# Swapping side chains on a minibinder for phenylglyoxylate dehydrogenase

A tryptophan sits on a strand of the bacterial NADH-dependent phenylglyoxylate dehydrogenase subunit gamma, with helices and loops around it. That surface is the target of a 91-residue minibinder. All structures and outcomes here are computed, not measured in an assay.

The target sequence: MSVNNMNKAKRITIAGFGGQGVMMIGQMLAYAGNEADLNSLWFPSYGPETRGGTANCSVTLSPTLINSPVFSKADTLIIMNKPSLTKFWDKIIVNGTLLYNSSLITEPVVRNDCQVYGIPVVDLALELGNVKVANMIILGAYLYLNPDFNDEIIKKVLEKILGEDKQHLVDINIKAIQLGKDYIAKLVK

The starting binder: DKEIEEFIEKNIKRFEKNPELAKKKREELFKDGQSKAWFEFVFNVFKKNEEAFIKFAYEVMKVVSSYSEETKELIVAAFYVLYLEIKKKNQ

Co-folded model of the target and the binder:
């Protein structure tokens, strides 16, 4: 429940097209942070004022008060499409983590200043029989690398975000998160 | 910074005179899909700390200062309605 070993802020940028579930990833992380008594915040850039046709979300998870909704560089970039990869290429700290949708970004992504992991999230979602859970697969990869929240918290937050009308989708989204964890566990070994 | 602060103050005076206008503009903003969820999240973060909320709202307006005047008006209206809810809860 508690994340008492988080002693500095974690900053996550999630970016892609609208409809790729970018905002839901951010909401899952921010609500999980709130459930774990962190100072957490998400900030959407989706809407008529977004730049470059991308949707993106900034998430801060912090043991201390958050004064700004945004930041210049992320600890982790979660990138769902090629335009977002280009737009956010320089918005990551040295030794940060870049997770990207390798189903859509098929060319090699190579850089020596951070850890780079390609997750074929659309291909994996199709194996589960539901392309709409690709966002939860890459969230699973993030959660494996950053195990700040237990499965009980993640399930509780997922139920809250889906709402009463979509409770029938809880199980497939949990499976998607686990598939993402399983996939990246093989990459880092 | 001075320009966005003047914009906020101008619109707050409008909404103080006509709170129903602020509620109407908030509902217009909430049509964009995610804004309602975001403001509800902000309320839960700041509901016990009016001073921190006001400072946070100003920081957000600085971030969106390049948005259209119409969109900035909707955002100020949503913050104003939320401010009223926070004041009511802490009284």
């Amino acid at each position: 429940m508690s994340v008492n070993n988080m002693n500095k802020a974690k900053r996550i940028t999630i970016a892609g097209f609208g409809g790729q579930g970018v905002m839901m990833i951010g909401q899952m992380l921010a609500y999980a942070g709130n459930e774990a008594d962190l100072n957490s915040l998400w900030f959407p850039s989706y809407g008529p004022e977004t730049r470059g046709g991308t949707a993106n979300c900034s998430v801060t998870l912090s043991p201390t008060l958050i004064n700004s909704p945004v930041f210049s560089k992320a600890d982790t970039l979660i990138i769902m499409n090629k335009p977002s990869l280009t737009k956010f290429w320089d918005k990551i700290i040295v030794n940060g983590t870049l997770l990207y949708n390798s189903s859509l970004i098929t060319e090699p992504v190579v850089r020596n200043d951070c850890q780079v992991y390609g997750i074929p999230v659309v291909d994996l979602a199709l194996e589960l029989g539901n392309v709409k859970v690709a966002n939860m697969i890459i969230l699973g990869a993030y959660l494996y690398l950053n195990p700040d929240f237990n499965d009980e918290i993640i399930k509780k937050v997922l139920e809250k975000i889906l709402g009463e009308d979509k409770q029938h989708l809880v199980d497939i989204n949990i499976k998607a998160i686990q598939l993402g964890k399983d996939y990246i566990a093989k990459l880092v070994k | 910074d001075k320009e966005i602060e003047e914009f906020i103050e101008k619109n707050i005076k409008r909404f103080e005179k006509n709170p129903e206008l602020a509620k109407k503009k908030r509902e217009e903003l909430f049509k964009d899909g995610q804004s309602k969820a975001w403001f509800e999240f902000v309320f839960n973060v700041f509901k016990k700390n009016e001073e921190a909320f006001i400072k946070f709202a100003y920081e957000v307006m600085k971030v969106v200062s390049s948005y259209s005047e119409e969109t900035k008006e909707l955002i100020v209206a949503a913050f104003y309605v939320l401010y009223l809810e926070i004041k009511k809860k802490n009284q």

Every swap is made in the binder, on the running best, which at first is the starting design.

## 1. Positions 32 and 68

Is the variant with D to V at position 32 and S to Y at position 68 a poorer binder than the running best?

No, it is predicted to be about equivalent, and the starting design stays. Both positions lie in loops. Valine loses a faint contact with target Y46, while tyrosine gives up serine's hydrogen bonding to target E49 and only grazes P48. Those bonds appear dispensable here.

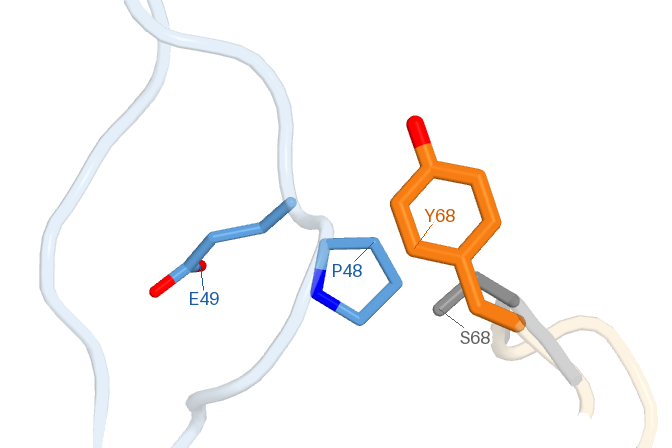
S to Y at position 68 beside target P48 and E49, with the old side chain gray, the new one orange and target residues blue. Here and below, any dashes link polar atoms that lie close in one sampled model; the text counts only contacts that most of the models share.

## 2. Position 37

Would A to W at position 37 hurt how this binder sticks to the target?

Yes, it is predicted to hurt. The alanine, on helix 3, lies just within reach of target Q27, Y31 and W42. The tryptophan variant cannot be placed reliably, so crowding by the big ring is only a plausible guess.

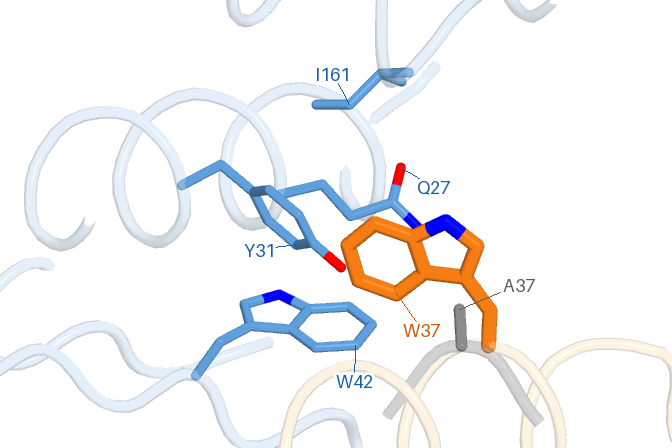
A to W at position 37, near target Q27, Y31 and W42.

## 3. Position 56

Is F to W at position 56 a neutral change as far as binding goes?

No, it is predicted to be detrimental. The phenylalanine on helix 4 rests against target L41 and P69. Tryptophan may be too bulky for that nonpolar patch, but its modelled arrangement is too uncertain to tell.

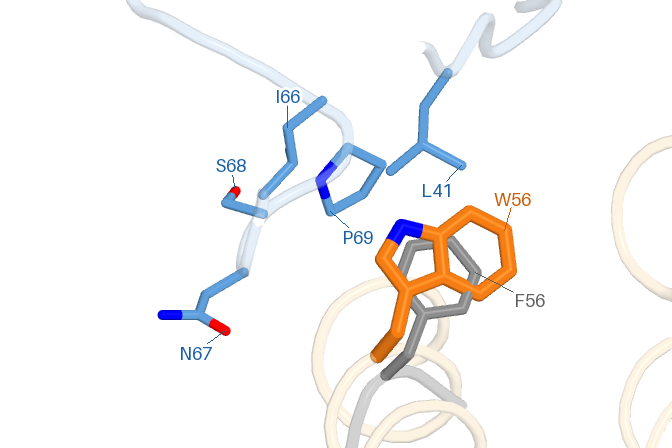
F to W at position 56, with target L41 and I66 through P69.

## 4. Position 34

Does Q to V at position 34 compromise recognition of the target?

No, predicted recognition improves greatly, and this variant becomes the running best. Glutamine on helix 3 meets only target M23, whereas valine also reaches W42 and P44. A compact nonpolar side chain probably suits these greasy neighbours because it covers them without burying a polar amide.

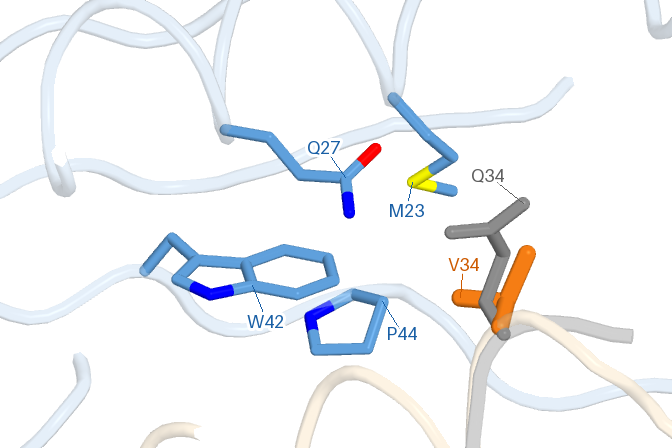
Q to V at position 34, among target M23, W42 and P44.

## 5. Position 38

Does W to Y at position 38 reduce binding to the target?

Yes, it sharply reduces predicted binding. The binder's tryptophan, on helix 3, lies across target W42, F43 and P44 and hydrogen-bonds to the W42 backbone. Tyrosine keeps those neighbours but loses the bond, suggesting that its hydroxyl cannot stand in for the well-placed ring NH.

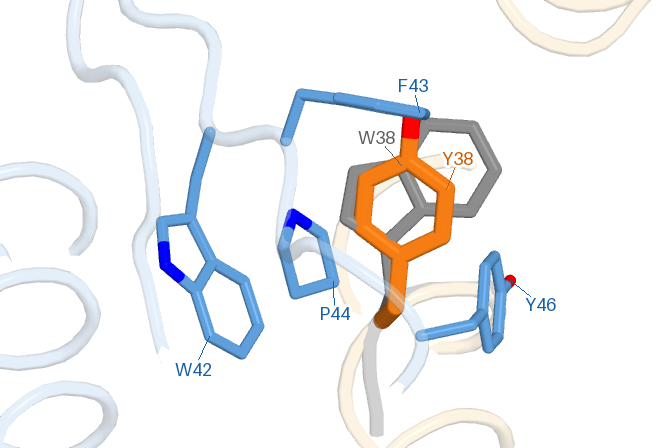
W to Y at position 38, against target W42, F43 and P44.

## 6. Position 41

Does the variant with F to L at position 41 bind more tightly or more loosely than the running best?

More loosely, by prediction. From helix 3, phenylalanine spans a target helix (A30, Y31, N34) and strand (S40, L41, W42). Leucine retains only target Y31 and N34, and seems too small to bridge the gap. Other binder contacts with target F43 and P44 also drop away.

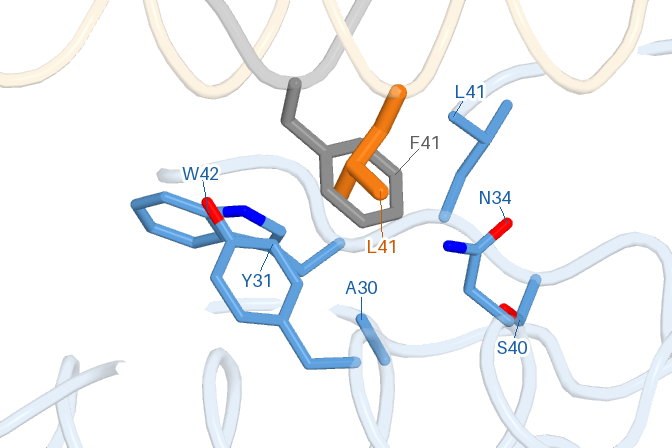
F to L at position 41, with target A30, Y31, N34 and S40 through W42.

## 7. Positions 68 and 75

Is the variant with S to Y at position 68 and I to R at position 75 a poorer binder than the running best?

Yes, it is predicted to be far poorer. The loop tyrosine trades a backbone hydrogen bond with target E49 for packing on Y46 and a bond to its backbone. Arginine on helix 5 brushes target Y46, where isoleucine has no lasting contact, and binder V34 and F41 lose some packing. The tyrosine is tolerated in variant 1, which casts suspicion on arginine, but neither swap is tested alone.

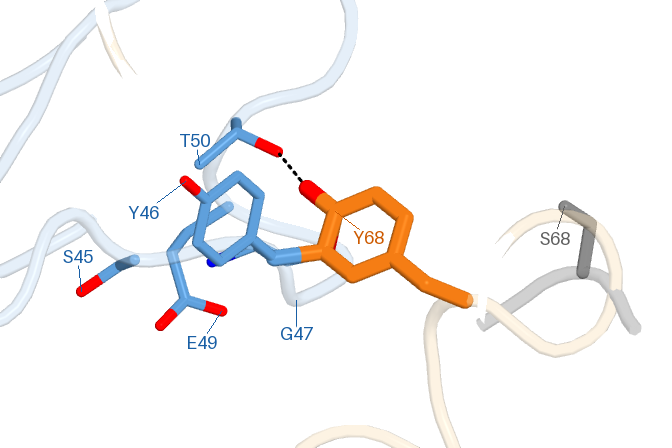
S to Y at position 68, near target Y46, G47 and E49.

## 8. Positions 38 and 63

Would W to I at position 38, with V to I at position 63, hurt how this binder sticks?

Yes, the pair is expected to hurt. Isoleucine at 38 still touches target W42 and P44, but loses F43 and the backbone hydrogen bond. At 63, on helix 4, isoleucine keeps target P69 and V70 and also loses F43. Uncovering that ring may contribute, though the blame cannot be divided.

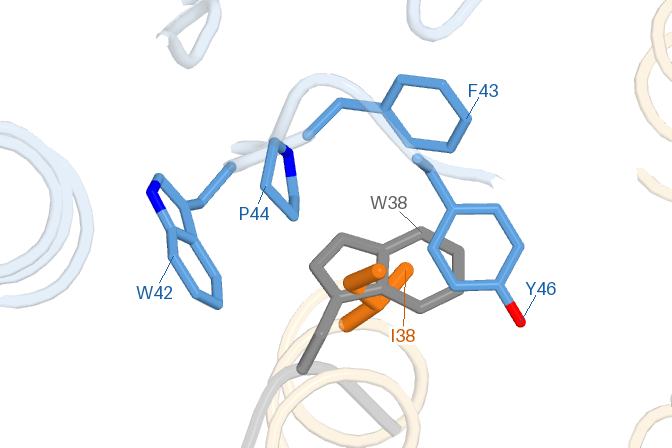
W to I at position 38, beside target W42, F43 and P44.

## 9. Position 63

Is V to A at position 63 a neutral change for binding?

Yes, it is predicted to be about neutral, and valine stays. Alanine holds on to target V70 while letting go of F43 and P69, so valine's extra reach apparently adds little.

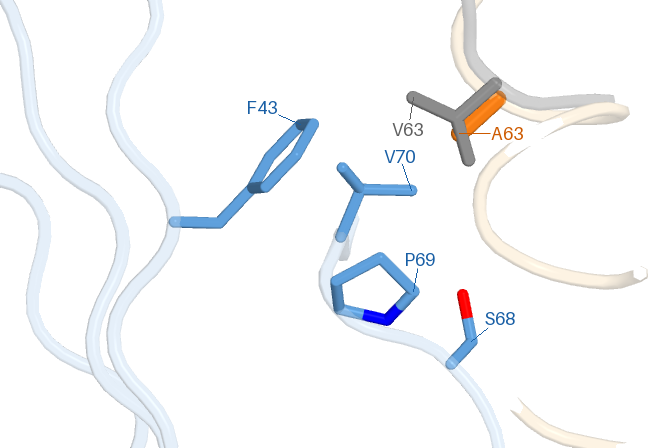
V to A at position 63, facing target F43, P69 and V70.

## 10. Position 67

Does Y to V at position 67 compromise recognition of the target?

No, modelled recognition is essentially unaffected, and tyrosine stays. The loop tyrosine leans on target Y46 and E49, while valine meets Y46 and G47. Binder S35 also gains a hydrogen bond to target Y46, so one set of contacts may substitute for another.

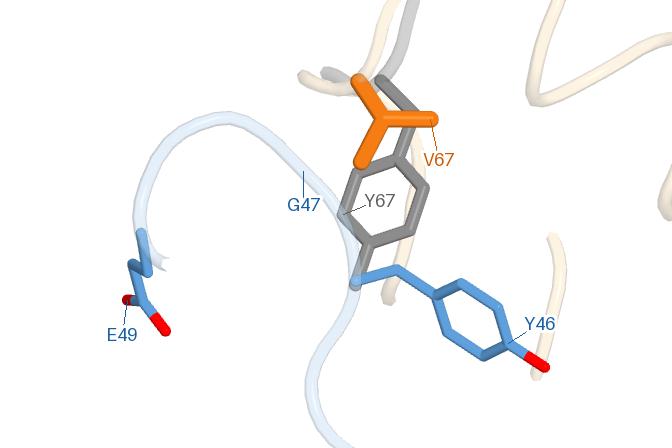
Y to V at position 67, by target Y46, G47 and E49.

## 11. Positions 35 and 38

Do S to W at position 35 and W to L at position 38 reduce binding?

Yes, computed binding falls steeply. The new tryptophan on helix 3 reaches target F43, where serine has no stable partner. Leucine keeps only target F43, losing W42, P44 and the backbone hydrogen bond. This fits a need for tryptophan at 38, although the swap at 35 could do harm too.

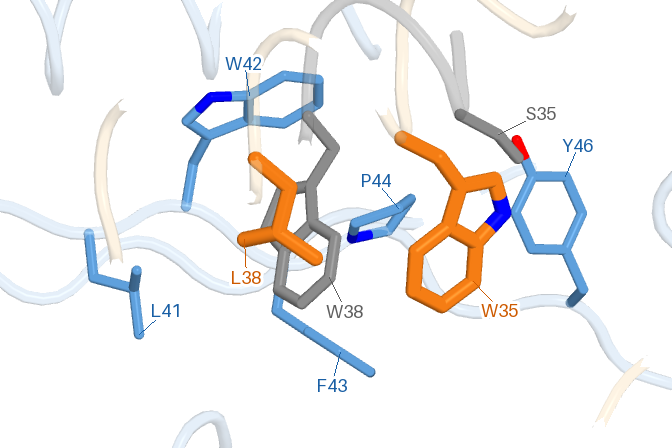
S to W at position 35 and W to L at position 38, with target W42, F43 and P44.

## 12. Position 41

Does F to I at position 41 make binding tighter or looser?

Looser, according to the prediction. Isoleucine keeps target A30, Y31, L41 and W42 but misses N34 and S40. Binder E40 gains a hydrogen bond to target Y31 and a salt bridge with K160, yet these apparently cannot make up for losing the flat ring.

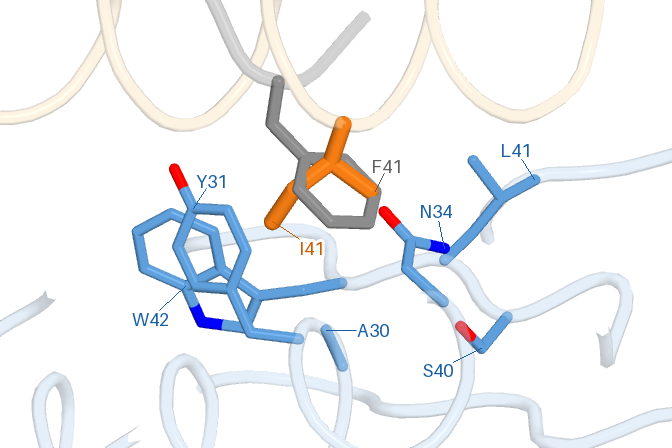
F to I at position 41, among target A30, Y31, L41 and W42.

## 13. Position 34

Is the variant with V to K at position 34 a poorer binder than the running best?

Yes, it is predicted to be poorer. Lysine leaves target M23 and W42, lying instead along P44 and Y46 and hydrogen-bonding to the S45 backbone. The new bond seems worth less than valine's nonpolar fit.

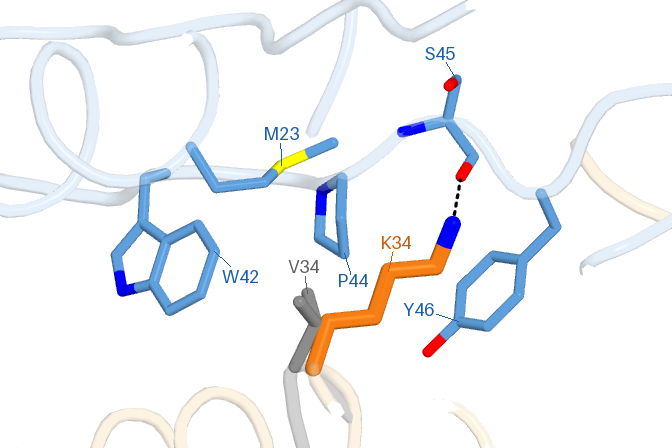
V to K at position 34, with target M23, W42 and P44 through Y46.

## 14. Position 41

Would F to W at position 41 hurt how this binder sticks?

Yes, it is expected to hurt. Tryptophan keeps all of phenylalanine's partners except target L41. With leucine and isoleucine also falling short, the likely preference is for phenylalanine's particular size and shape.

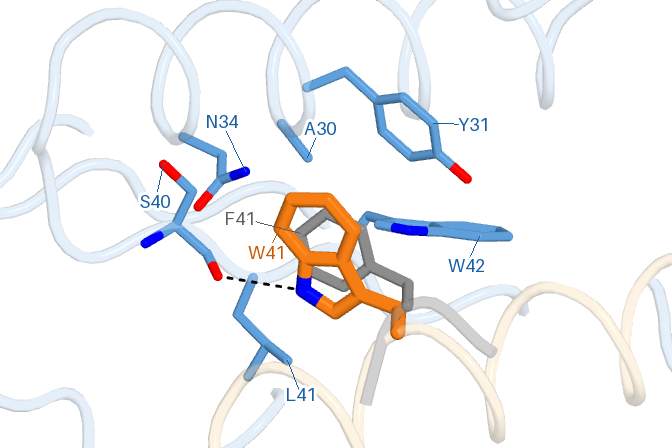
F to W at position 41, near target Y31, N34, L41 and W42.

## 15. Positions 44 and 52

Is N to D at position 44, together with A to R at position 52, a neutral change for binding?

No, it is predicted to be beneficial, and both swaps enter the running best. Neither old residue touches the target consistently. Aspartate on helix 3 nestles against target Y31, hydrogen-bonds to it, and pairs its negative charge with target K160. Arginine's long side chain reaches from helix 4 to target L65. Either swap could explain the gain, and packing elsewhere shifts too, with binder V34 losing target W42.

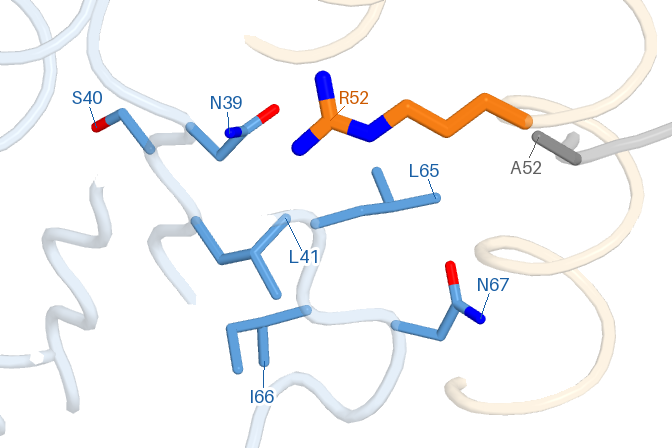
A to R at position 52, near target L41, L65 and N67.

## 16. Position 35

Does S to M at position 35 compromise recognition of the target?

No, predicted recognition improves, and methionine is carried forward. At this stage the serine touches and hydrogen-bonds to target Y46. Methionine gives up the bond, but its flexible nonpolar chain may cover the ring better. Binder T71 also comes against target Y46, and binder S68 regains a backbone hydrogen bond to target E49.

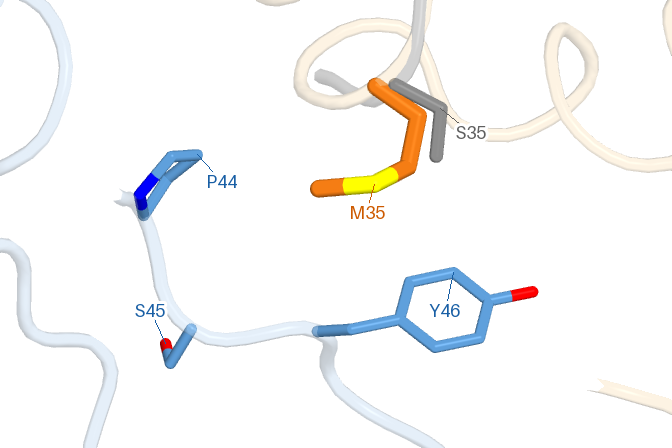
S to M at position 35, beside target P44, S45 and Y46.

## 17. Positions 35 and 40

Do M to G at position 35 and E to I at position 40 reduce binding?

Yes, they greatly reduce predicted binding. Glycine scarcely reaches target Y46, while position 40 only skims target Y31 before and after. Lost packing and glycine's tendency to loosen a helix are plausible causes, but the two helix 3 swaps are not separated.

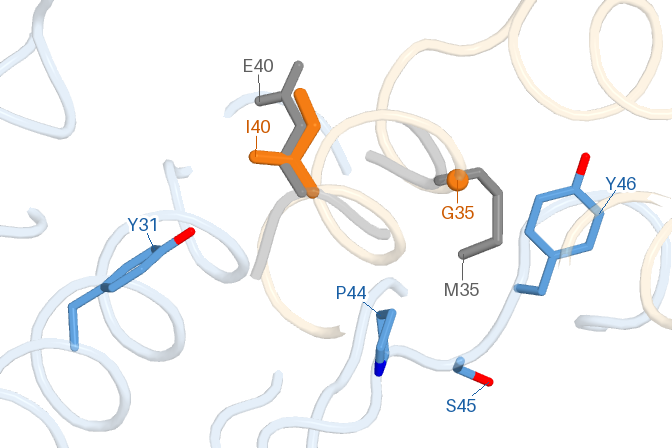
M to G at position 35 and E to I at position 40, with target Y31 and Y46.

## What does this target want from a binder?

The best design overall is variant 16, predicted to bind far better than the start. It carries V34, M35, D44 and R52.

Its sequence: DKEIEEFIEKNIKRFEKNPELAKKKREELFKDGVMKAWFEFVFDVFKKNEERFIKFAYEVMKVVSSYSEETKELIVAAFYVLYLEIKKKNQ

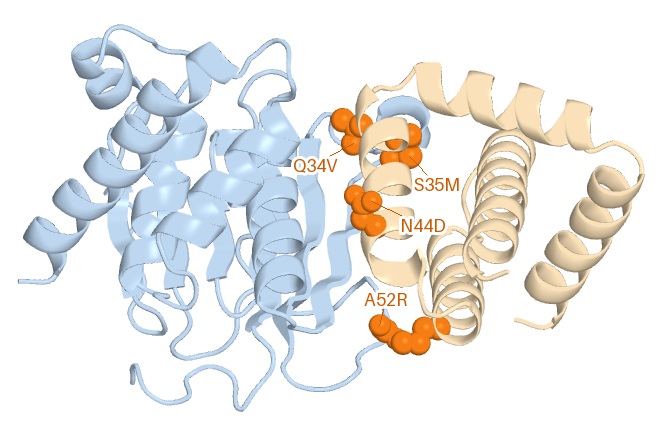
The whole final complex, with the target pale blue, the binder pale orange and side chains that differ from the start as orange spheres.

The predictions favor an interface centred on binder helix 3. Its W38 packs along the target strand and bonds to the backbone of target W42, while binder F41 bridges that strand and the neighbouring helix. Beside them, the favored choices are a compact nonpolar residue at 34, against target M23 and P44, and methionine at 35, against target Y46. Aspartate at 44 and arginine at 52 help as a pair, reaching target Y31, K160 and L65.

Binder positions 63 and 67 tolerate the smaller side chains tried. The predictions argue against replacing binder W38 or F41, placing glutamine or lysine at 34, putting tryptophan at 37 or 56, combining tyrosine at 68 with arginine at 75, or combining glycine at 35 with isoleucine at 40.